Side-chain replacements in an antibody Fv directed at PqqD

The target was coenzyme PQQ synthesis protein D (PqqD) from Micrococcaceae, possibly a single domain of it.

Target sequence: MRKNTTRTVEAGDVFQPSPKITFNVDDDGVTVFDARGGTYWRGNATAADVMAAIEQNLQVGDVVDKISESYGVDPHRVRRDVHALIGELQQSGIIRRVSL

Starting Fv, with each chain numbered sequentially: VH: DVQLQESGPSLVKPSQTLSLTCSVTGDFSISIMWSWIRKFPGNRLEYMGYVLGKEEKDYNPSLKSRISITRDTSKNQYYLDLNSVTTEDTATYYCANTGRGYWGQGTLVTVSA VL: DIVLTQSPATLSVTPGNSVSLSCRASQSVGAYLHWYQQKSHESPRLLIKFAKTLQSGIPSRFSGSGSGTDFTLSINSVETEDFGMYFCQQVYDSPWTFGGGTKLEIK

The predicted pose of the binder on its target:
């Protein structure tokens, strides 16, 4: 699959789960799977929280702040990891950027 | 909807401690980051610091030896203490969550003998 | 500290004309930059979040652009209610810092 129009994850971006994605949260994190292609992805508790925030239509910068608040860690310390995770989820087809 | 209200003295003498309270009301999570910002005469804004969660605090290095920001979650109140004030601490003080657009009305504190 | 330099310091404009206000960061802040308006005797009002996102209740004549180090707040067809101070703020690294402000005043 060609990686078209994938641009750097920016603070103002909004993402949503891709339409055919199913995910389940358990004690240790989140399991994600694309029913159409059987794609499998496993994330930890932080990934589960990020997915929940994405479902709320938060901007990436607000996802960073929410994670920061949930874990009591300065937003600048968690920013890189949250941006990287969102980028990974986008590249895996689990989430997609909301068009204007 | 969230409302912020600063309260405390409007006049403080040099060398004393400036103490302000931010009272927060409305529908919000109490784990939100809350900041103190001040505006000097001449319209310069200075970020003073914040409290986040139970234990995380960040202070502007220029104030680090004099500032304390604390919270009482049972009262939804946040406190600013600024020690050893001088006339250069005269400013309008705001409590805020700037990224969410929540600002108090501000309270002018004058430091004067 | 990340220094935000706003220019011009004062901008005189006749209502109906358009203006652009500049904010330059001393290092990249990505899109972690906000714009505020502050009128006399009022608290700052969030206009633009994350460089470009217009906040609810803010007139569409306001817009933001830029990323990294160079940011612009644009006001198309300035109205008399728009006069006042405008500040940018970076929320990328501690300590969070504000620009020195631009005063928008009637010509």
């Amino acid at each position: 699959m060609r990686k078209n129009t994938t641009r750097t994850v920016e603070a103002g971006d909004v993402f949503q789960p891709s339409p055919k994605i199913t995910f389940n949260v358990d004690d240790d994190g989140v399991t994600v799977f694309d029913a159409r292609g059987g794609t499998y992805w496993r994330g930890n508790a932080t990934a589960a929280d990020v997915m929940a925030a994405i479902e709320q239509n938060l901007q990436v910068g607000d996802v960073v702040d929410k994670i920061s608040e949930s874990y009591g860690v300065d937003p600048h310390r968690v920013r890189r990891d949250v941006h990287a995770l969102i980028g990974e989820l986008q590249q895996s087809g689990i989430i997609r950027r909301v068009s204007l | 909807d969230v409302q912020l209200q600063e309260s405390g003295p409007s006049l403080v003498k040099p060398s004393q401690t400036l103490s302000l309270t931010c009272s927060v009301t409305g529908d919000f999570s109490i784990s939100i980051m809350w900041s103190w910002i001040r505006k000097f005469p001449g319209n310069r804004l200075e970020y003073m610091g914040y409290v986040l969660g139970k234990e995380e605090k960040d202070y502007n290095p220029s104030l680090k030896s004099r500032i304390s920001i604390t919270r009482d979650t049972s009262k939804n109140q946040y406190y600013l203490d600024l020690n050893s004030v001088t006339t250069e601490d005269t400013a309008t003080y705001y409590c805020a969550n700037t990224g969410r657009g929540y600002w108090g009305q501000g309270t002018l504190v004058t430091v004067s003998a | 500290d990340i220094v935000l330099t706003q220019s011009p310091a004062t901008l005189s404009v006749t209502p109906g004309n358009s203006v652009s206000l500049s904010c330059r960061a001393s290092q990249s802040v990505g899109a972690y930059l906000h714009w505020y308006q502050q009128k006399s005797h009022e608290s700052p009002r969030l206009l633009i979040k994350f460089a470009k996102t217009l906040q609810s209740g803010i007139p569409s004549r306001f817009s933001g652009s830029g990323s990294g180090t160079d940011f612009t707040l644009s006001i198309n067809s300035v109205e008399t209610e728009d006069f006042g101070m405008y500040f940018c703020q970076q929320v990328y690294d501690s300590p969070w810092t504000f620009g020195g402000g631009t005063k928008l005043e009637i010509k």

All structures and all effects on binding described here were predicted by computation rather than measured.

The first trial combined heavy I32P, heavy L52Q and light G30D, and predicted affinity rose. In CDR-H1, proline kept the isoleucine's contact with target E69. In CDR-H2, leucine had rested against target S68, E69, G72 and V73, whereas glutamine hydrogen-bonded to S68 and the V73 backbone. In CDR-L1, aspartate reached the backbone of target A11, where glycine had made no lasting contact. The new hydrogen bonds plausibly helped, although no replacement could be credited alone. This variant became the reference, the design on which further trials were built and against which they were judged.

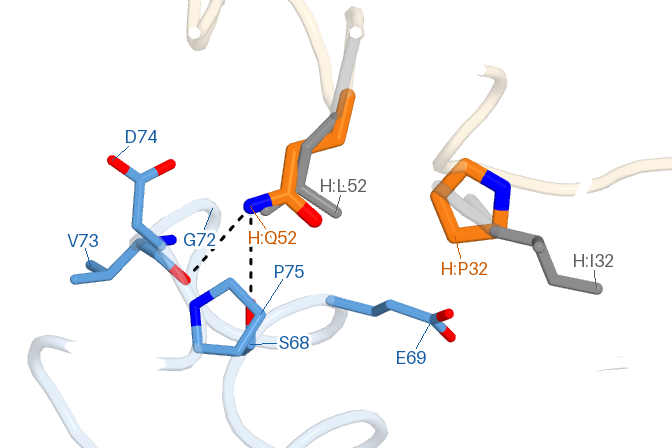
Heavy L52Q and I32P near target S68, E69, G72 and V73, with old side chains in gray, new ones in orange and target residues in blue. Dashes in these pictures mark polar contacts in a single prediction; the text counts only contacts that most of the models share.

When light F50W was made in CDR-L2, predicted binding went up sharply. Phenylalanine had covered target A11, G12, Q59, G61 and D62. Tryptophan covered much the same patch, giving up G12 but extending to D65, and hydrogen-bonded to D62. Its larger ring and indole NH appeared well suited to a surface where small residues adjoin acidic ones. Heavy Q52 and light W96 also gained contacts with target G72 and P75, respectively. The replacement was carried forward.

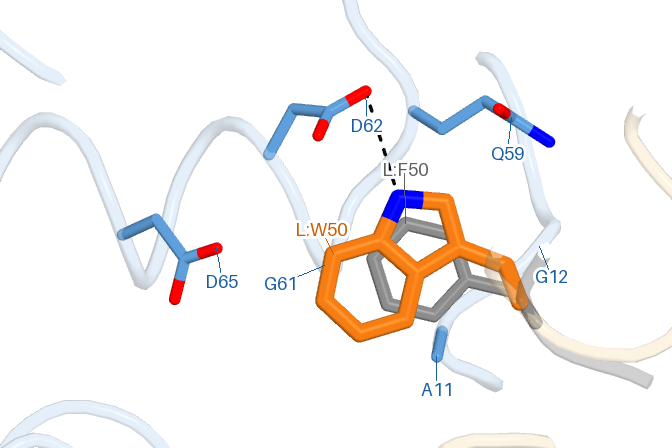
Light F50W beside target A11, G12, Q59, G61, D62 and D65.

The variant carrying heavy G53Y, light Y92V and light S94L behaved in the model as a much poorer binder. Heavy position 53 made no stable target contact with either residue. In CDR-L3, valine kept the packing and backbone hydrogen bond to target R79 but lacked the tyrosine's side-chain hydrogen bond, while leucine settled against target H76, which serine had only grazed. Heavy Q52 lost its bond to target S68, and heavy E56 its contact with G72, so the new tyrosine may have disturbed CDR-H2. The causes could not be separated, and the reference was retained.

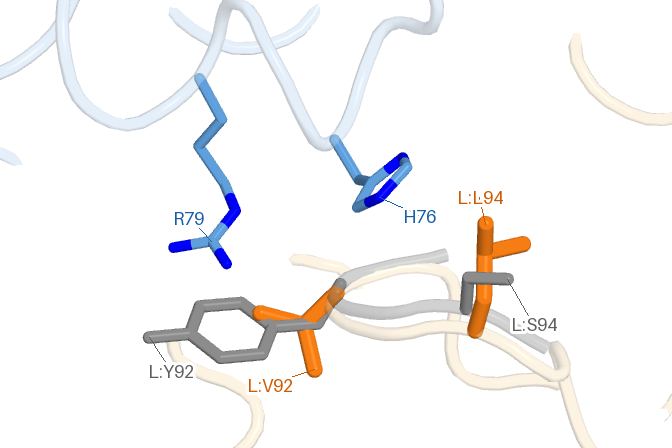
Light Y92V and S94L beside target H76 and R79.

With light W50F and light D93S, the modelled complex weakened greatly. Phenylalanine gave up the hydrogen bond to target D62 and the reach to D65, and serine lost the aspartate's marginal contacts with target H76 and R79. Given the second trial, removing tryptophan probably accounted for much of the decline. Neither replacement was kept.

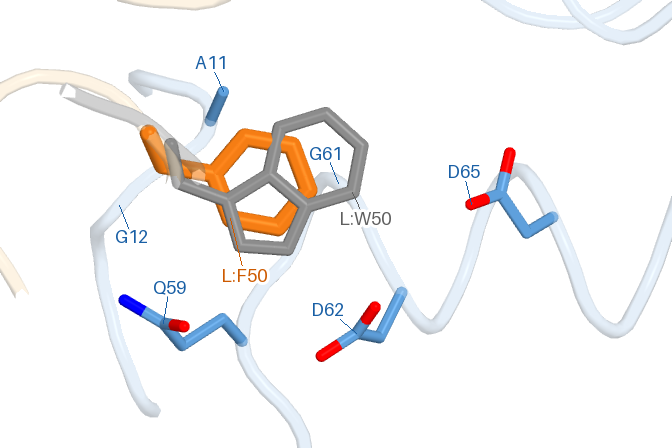
Light W50F beside target G61, D62 and D65.

Light A31P was predicted to give a far worse binder. This CDR-L1 alanine had only brushed target A11 and G12, and with proline the Fv could not be placed reliably on the target. Proline removes a backbone NH and restricts the chain, so it may have distorted the loop between light D30 and Y32. It was discarded.

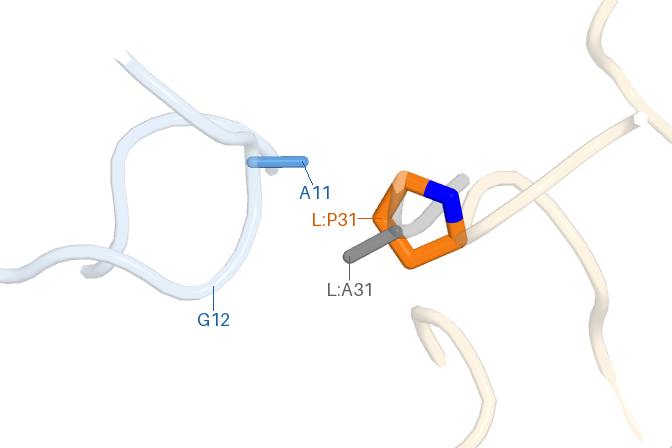
Light A31P beside target A11 and G12.

Light A31V also brought a large fall in predicted affinity and was rejected. Valine made firmer contact with target A11 than alanine had, but light D30 lost its hold on target E10 and the A11 backbone, and light W50 no longer reached D65. Together with the proline result, this suggested that the site had little room for anything bulkier than alanine.

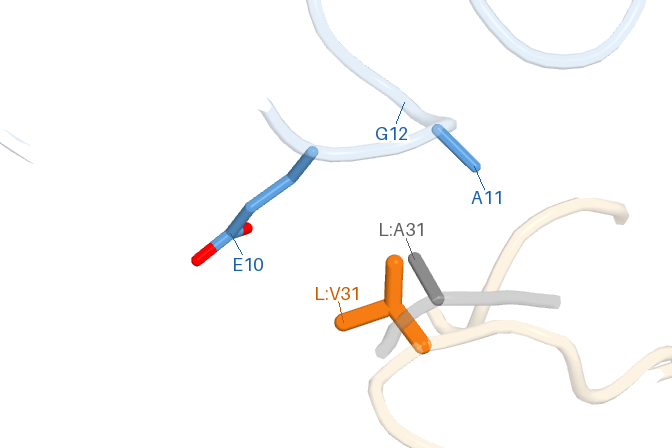
Light A31V beside target E10, A11 and G12.

When heavy I30W and light K52R were introduced, predicted binding stayed about the same. Neither original residue had engaged the target consistently. The CDR-H1 tryptophan now lay against target E69, and the CDR-L2 arginine formed a salt bridge with target E10, but heavy Q52 lost its bond to the V73 backbone. The gains and the loss may have cancelled, or these peripheral contacts may have been worth little. The reference did not change.

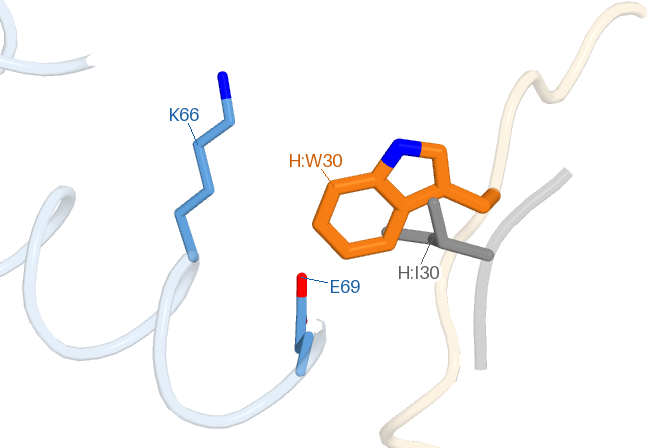
Heavy I30W near target K66 and E69.

The combination of heavy S31G, light D30P and light Y92R behaved as a severely compromised binder in the prediction, with no dependable bound arrangement. Previously, the serine had skimmed target E69, the aspartate had touched E10 and bonded to the A11 backbone, and the tyrosine had held R79. Proline could not supply a side-chain hydrogen bond, and arginine would have put a positive charge beside R79. Either might have been damaging, but neither was tested alone, and the variant was set aside.

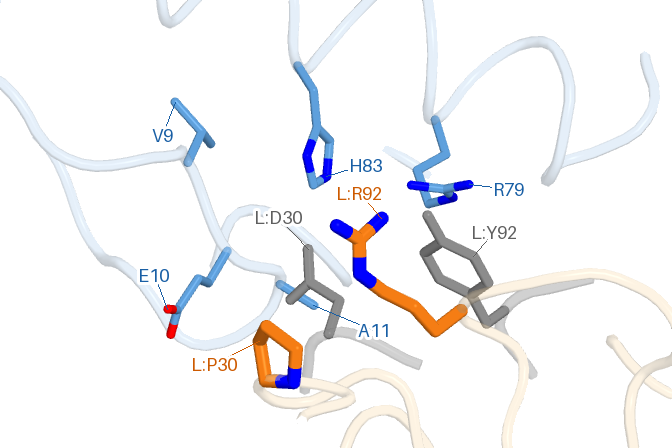
Light D30P and Y92R near target E10, A11 and R79.

Owing to light Y32F in CDR-L1, the predicted complex became much weaker. Phenylalanine preserved the ring's contacts with target A11, G61, R79 and H83, but without the hydroxyl it could not hydrogen-bond to H83. Heavy Q52 also slipped from target G72. Since the local packing survived, the bond to H83 seemed to be an important part of what tyrosine provided. Tyrosine was retained.

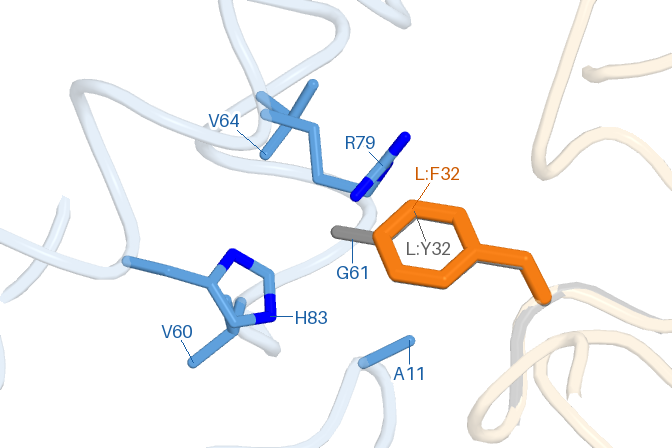
Light Y32F among target A11, G61, R79 and H83.

Heavy E56F with light D30N gave what the model ranked as a better binder. The CDR-H2 glutamate had sat close to target D74, and the aspartate close to target E10, so both replacements removed a likely repulsion. Phenylalanine lay against V73 and D74, though no longer G72. Asparagine, whose amide can both donate and accept hydrogen bonds, kept the contact with E10 and bonded to the backbone of V9 as well as A11.

The surrounding contacts also shifted. Light W96 moved from target P75 to hydrogen-bond with H76, and heavy Q52 gained contact with E69, while heavy M33 left P75 and heavy Y50 lost its bond to D74. The share due to each replacement was unresolved, and both entered the new reference.

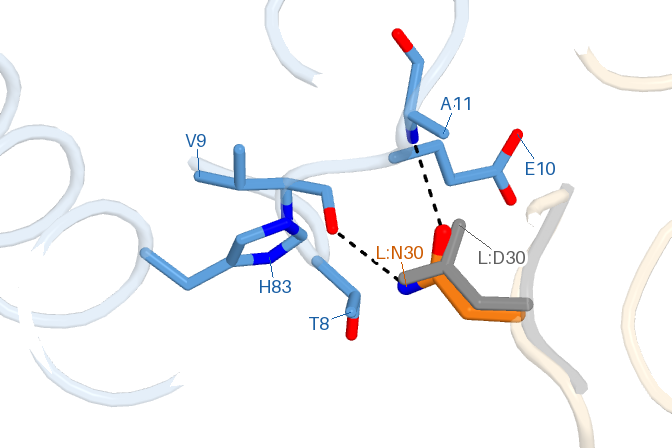
Light D30N beside target V9, E10 and A11.

Light Y92F left predicted affinity essentially level. Like the tyrosine in the current reference, phenylalanine lay against target R79 and bonded to it through the backbone, which requires no hydroxyl. The same chemical change that had been costly at light position 32 was thus tolerated here. With nothing gained, tyrosine stayed.

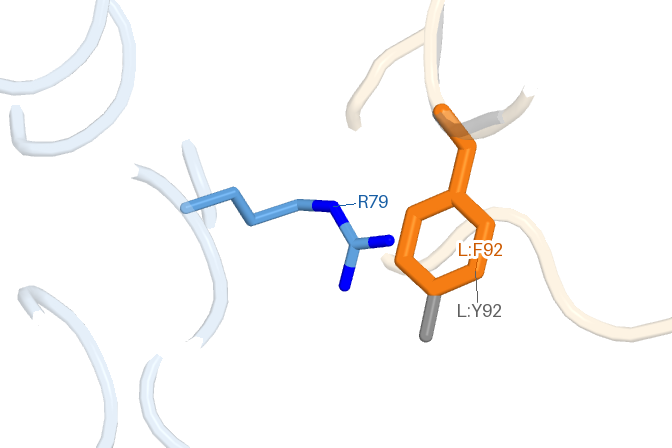
Light Y92F beside target R79.

When light Y32N was made, predicted binding dropped steeply and no convincing complex emerged. Asparagine can form hydrogen bonds, but it was probably too short to span target A11, G61 and R79 and reach H83 as tyrosine had. Taken with Y32F, this implied that the position needed both ring and hydroxyl. The replacement was dropped.

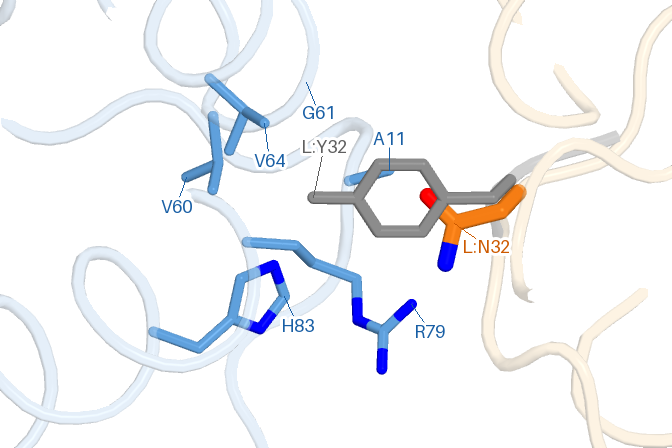
Light Y32N, laid onto the reference pose, among target A11, G61, R79 and H83.

The light W50Q variant was modelled as a far weaker binder, again without a reliable placement. Glutamine could in principle donate a hydrogen bond to target D62, but it lacked the broad ring that had covered A11, G12, Q59, G61, D62 and D65. Polarity alone appeared insufficient, and tryptophan remained.

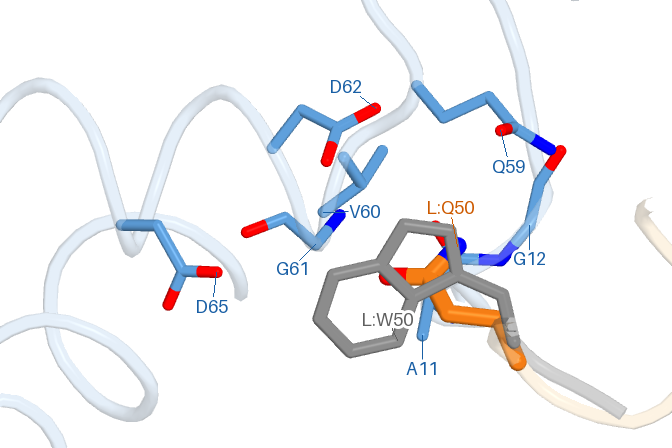
Light W50Q, laid onto the reference pose, near target Q59, G61, D62 and D65.

With light N30D, Y32N and Y92S together, the predicted complex weakened greatly and its geometry became uncertain. The replacements restored a negative charge near target E10 and removed the rings that had met H83 and R79. Y32N alone had already caused such a collapse, so little could be learned about the other two. The reference stood.

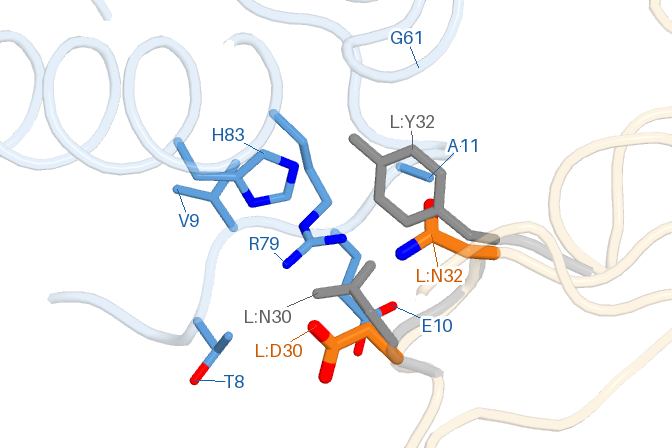
Light Y32N and N30D, laid onto the reference pose, near target E10, A11, R79 and H83.

Heavy Q52L, light N30D and light W50F, each a return to an earlier residue, were together expected to give a much worse binder. Leucine touched target G72 and V73 but lost the backbone hydrogen bond. Aspartate lost the bond to V9 and again faced the like charge of E10, while phenylalanine lost the bond to D62 and the contact with D65. Heavy M33 and Y50 recovered their earlier interactions with target P75 and D74, which evidently did not compensate. The reversions were not adopted.

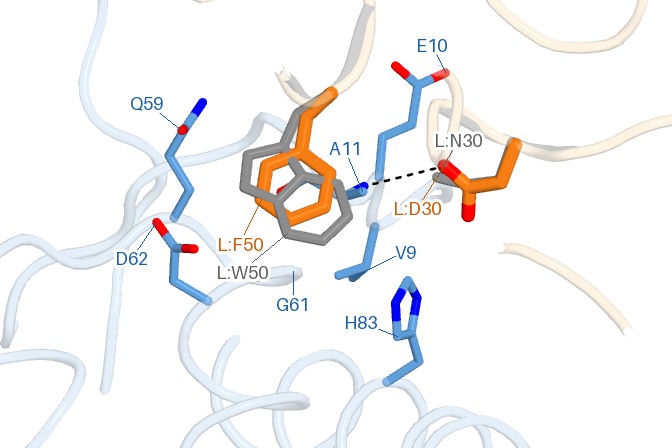
Light W50F and N30D near target V9, E10, A11 and D62.

Heavy F56K with light N30R lowered predicted affinity considerably, although both placed positive charge near acidic target residues. Lysine touched D74 without forming a salt bridge and gave up the phenylalanine's contact with V73. Arginine paired with E10 and bonded to H83 and the V9 backbone, but lost the bond to A11. Heavy Q52 also lost its hold on E69 and the V73 backbone. Close fit may have mattered more than charge pairing, and the reference was kept.

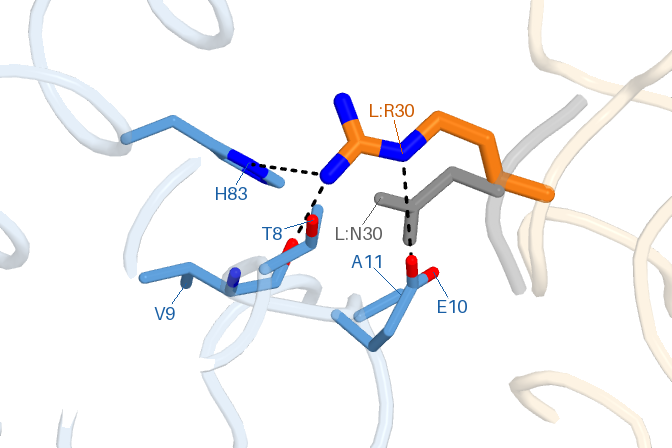
Light N30R near target V9, E10, A11 and H83.

The best design overall was therefore that of the tenth trial, carrying heavy I32P, L52Q and E56F and light G30N and F50W relative to the start. It was predicted to bind far better than the starting Fv, through a confidently modelled interface.

Final sequence: VH: DVQLQESGPSLVKPSQTLSLTCSVTGDFSISPMWSWIRKFPGNRLEYMGYVQGKEFKDYNPSLKSRISITRDTSKNQYYLDLNSVTTEDTATYYCANTGRGYWGQGTLVTVSA VL: DIVLTQSPATLSVTPGNSVSLSCRASQSVNAYLHWYQQKSHESPRLLIKWAKTLQSGIPSRFSGSGSGTDFTLSINSVETEDFGMYFCQQVYDSPWTFGGGTKLEIK

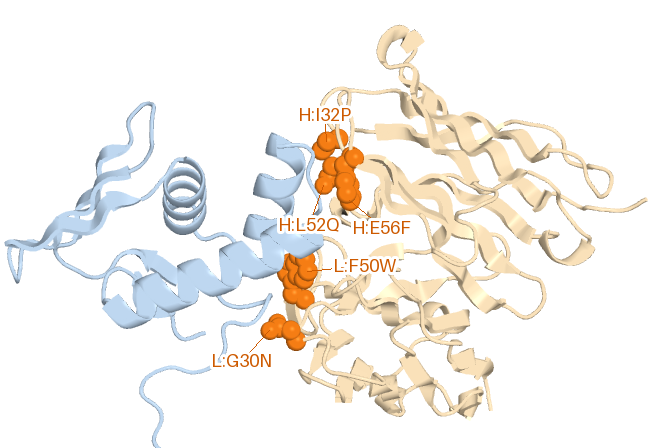
The whole final complex, with the target in pale blue, the binder in pale orange and side chains that differ from the start as orange spheres.

The predictions favored an interface anchored by large aromatic side chains that also form hydrogen bonds: tryptophan at light position 50, covering target G61 and bonding to D62, and tyrosine at light position 32, bonding to H83. They favored a small alanine at light position 31, and accepted either tyrosine or phenylalanine at light position 92 against R79. Less certainly, because these changes came only in combination, they favored neutral amides at light position 30 and heavy position 52 to engage exposed target backbone, and phenylalanine at heavy position 56 over V73 and D74. Salt bridges from heavy R100 to target E69 and from light K49 to D62 were present at the start and the end, but were never tested. The predictions argued against shrinking either anchor or removing its hydrogen-bonding group, and against crowding or stiffening CDR-L1. They also suggested avoiding acidic residues opposite E10 and D74, while giving no support to simply putting basic residues in their place.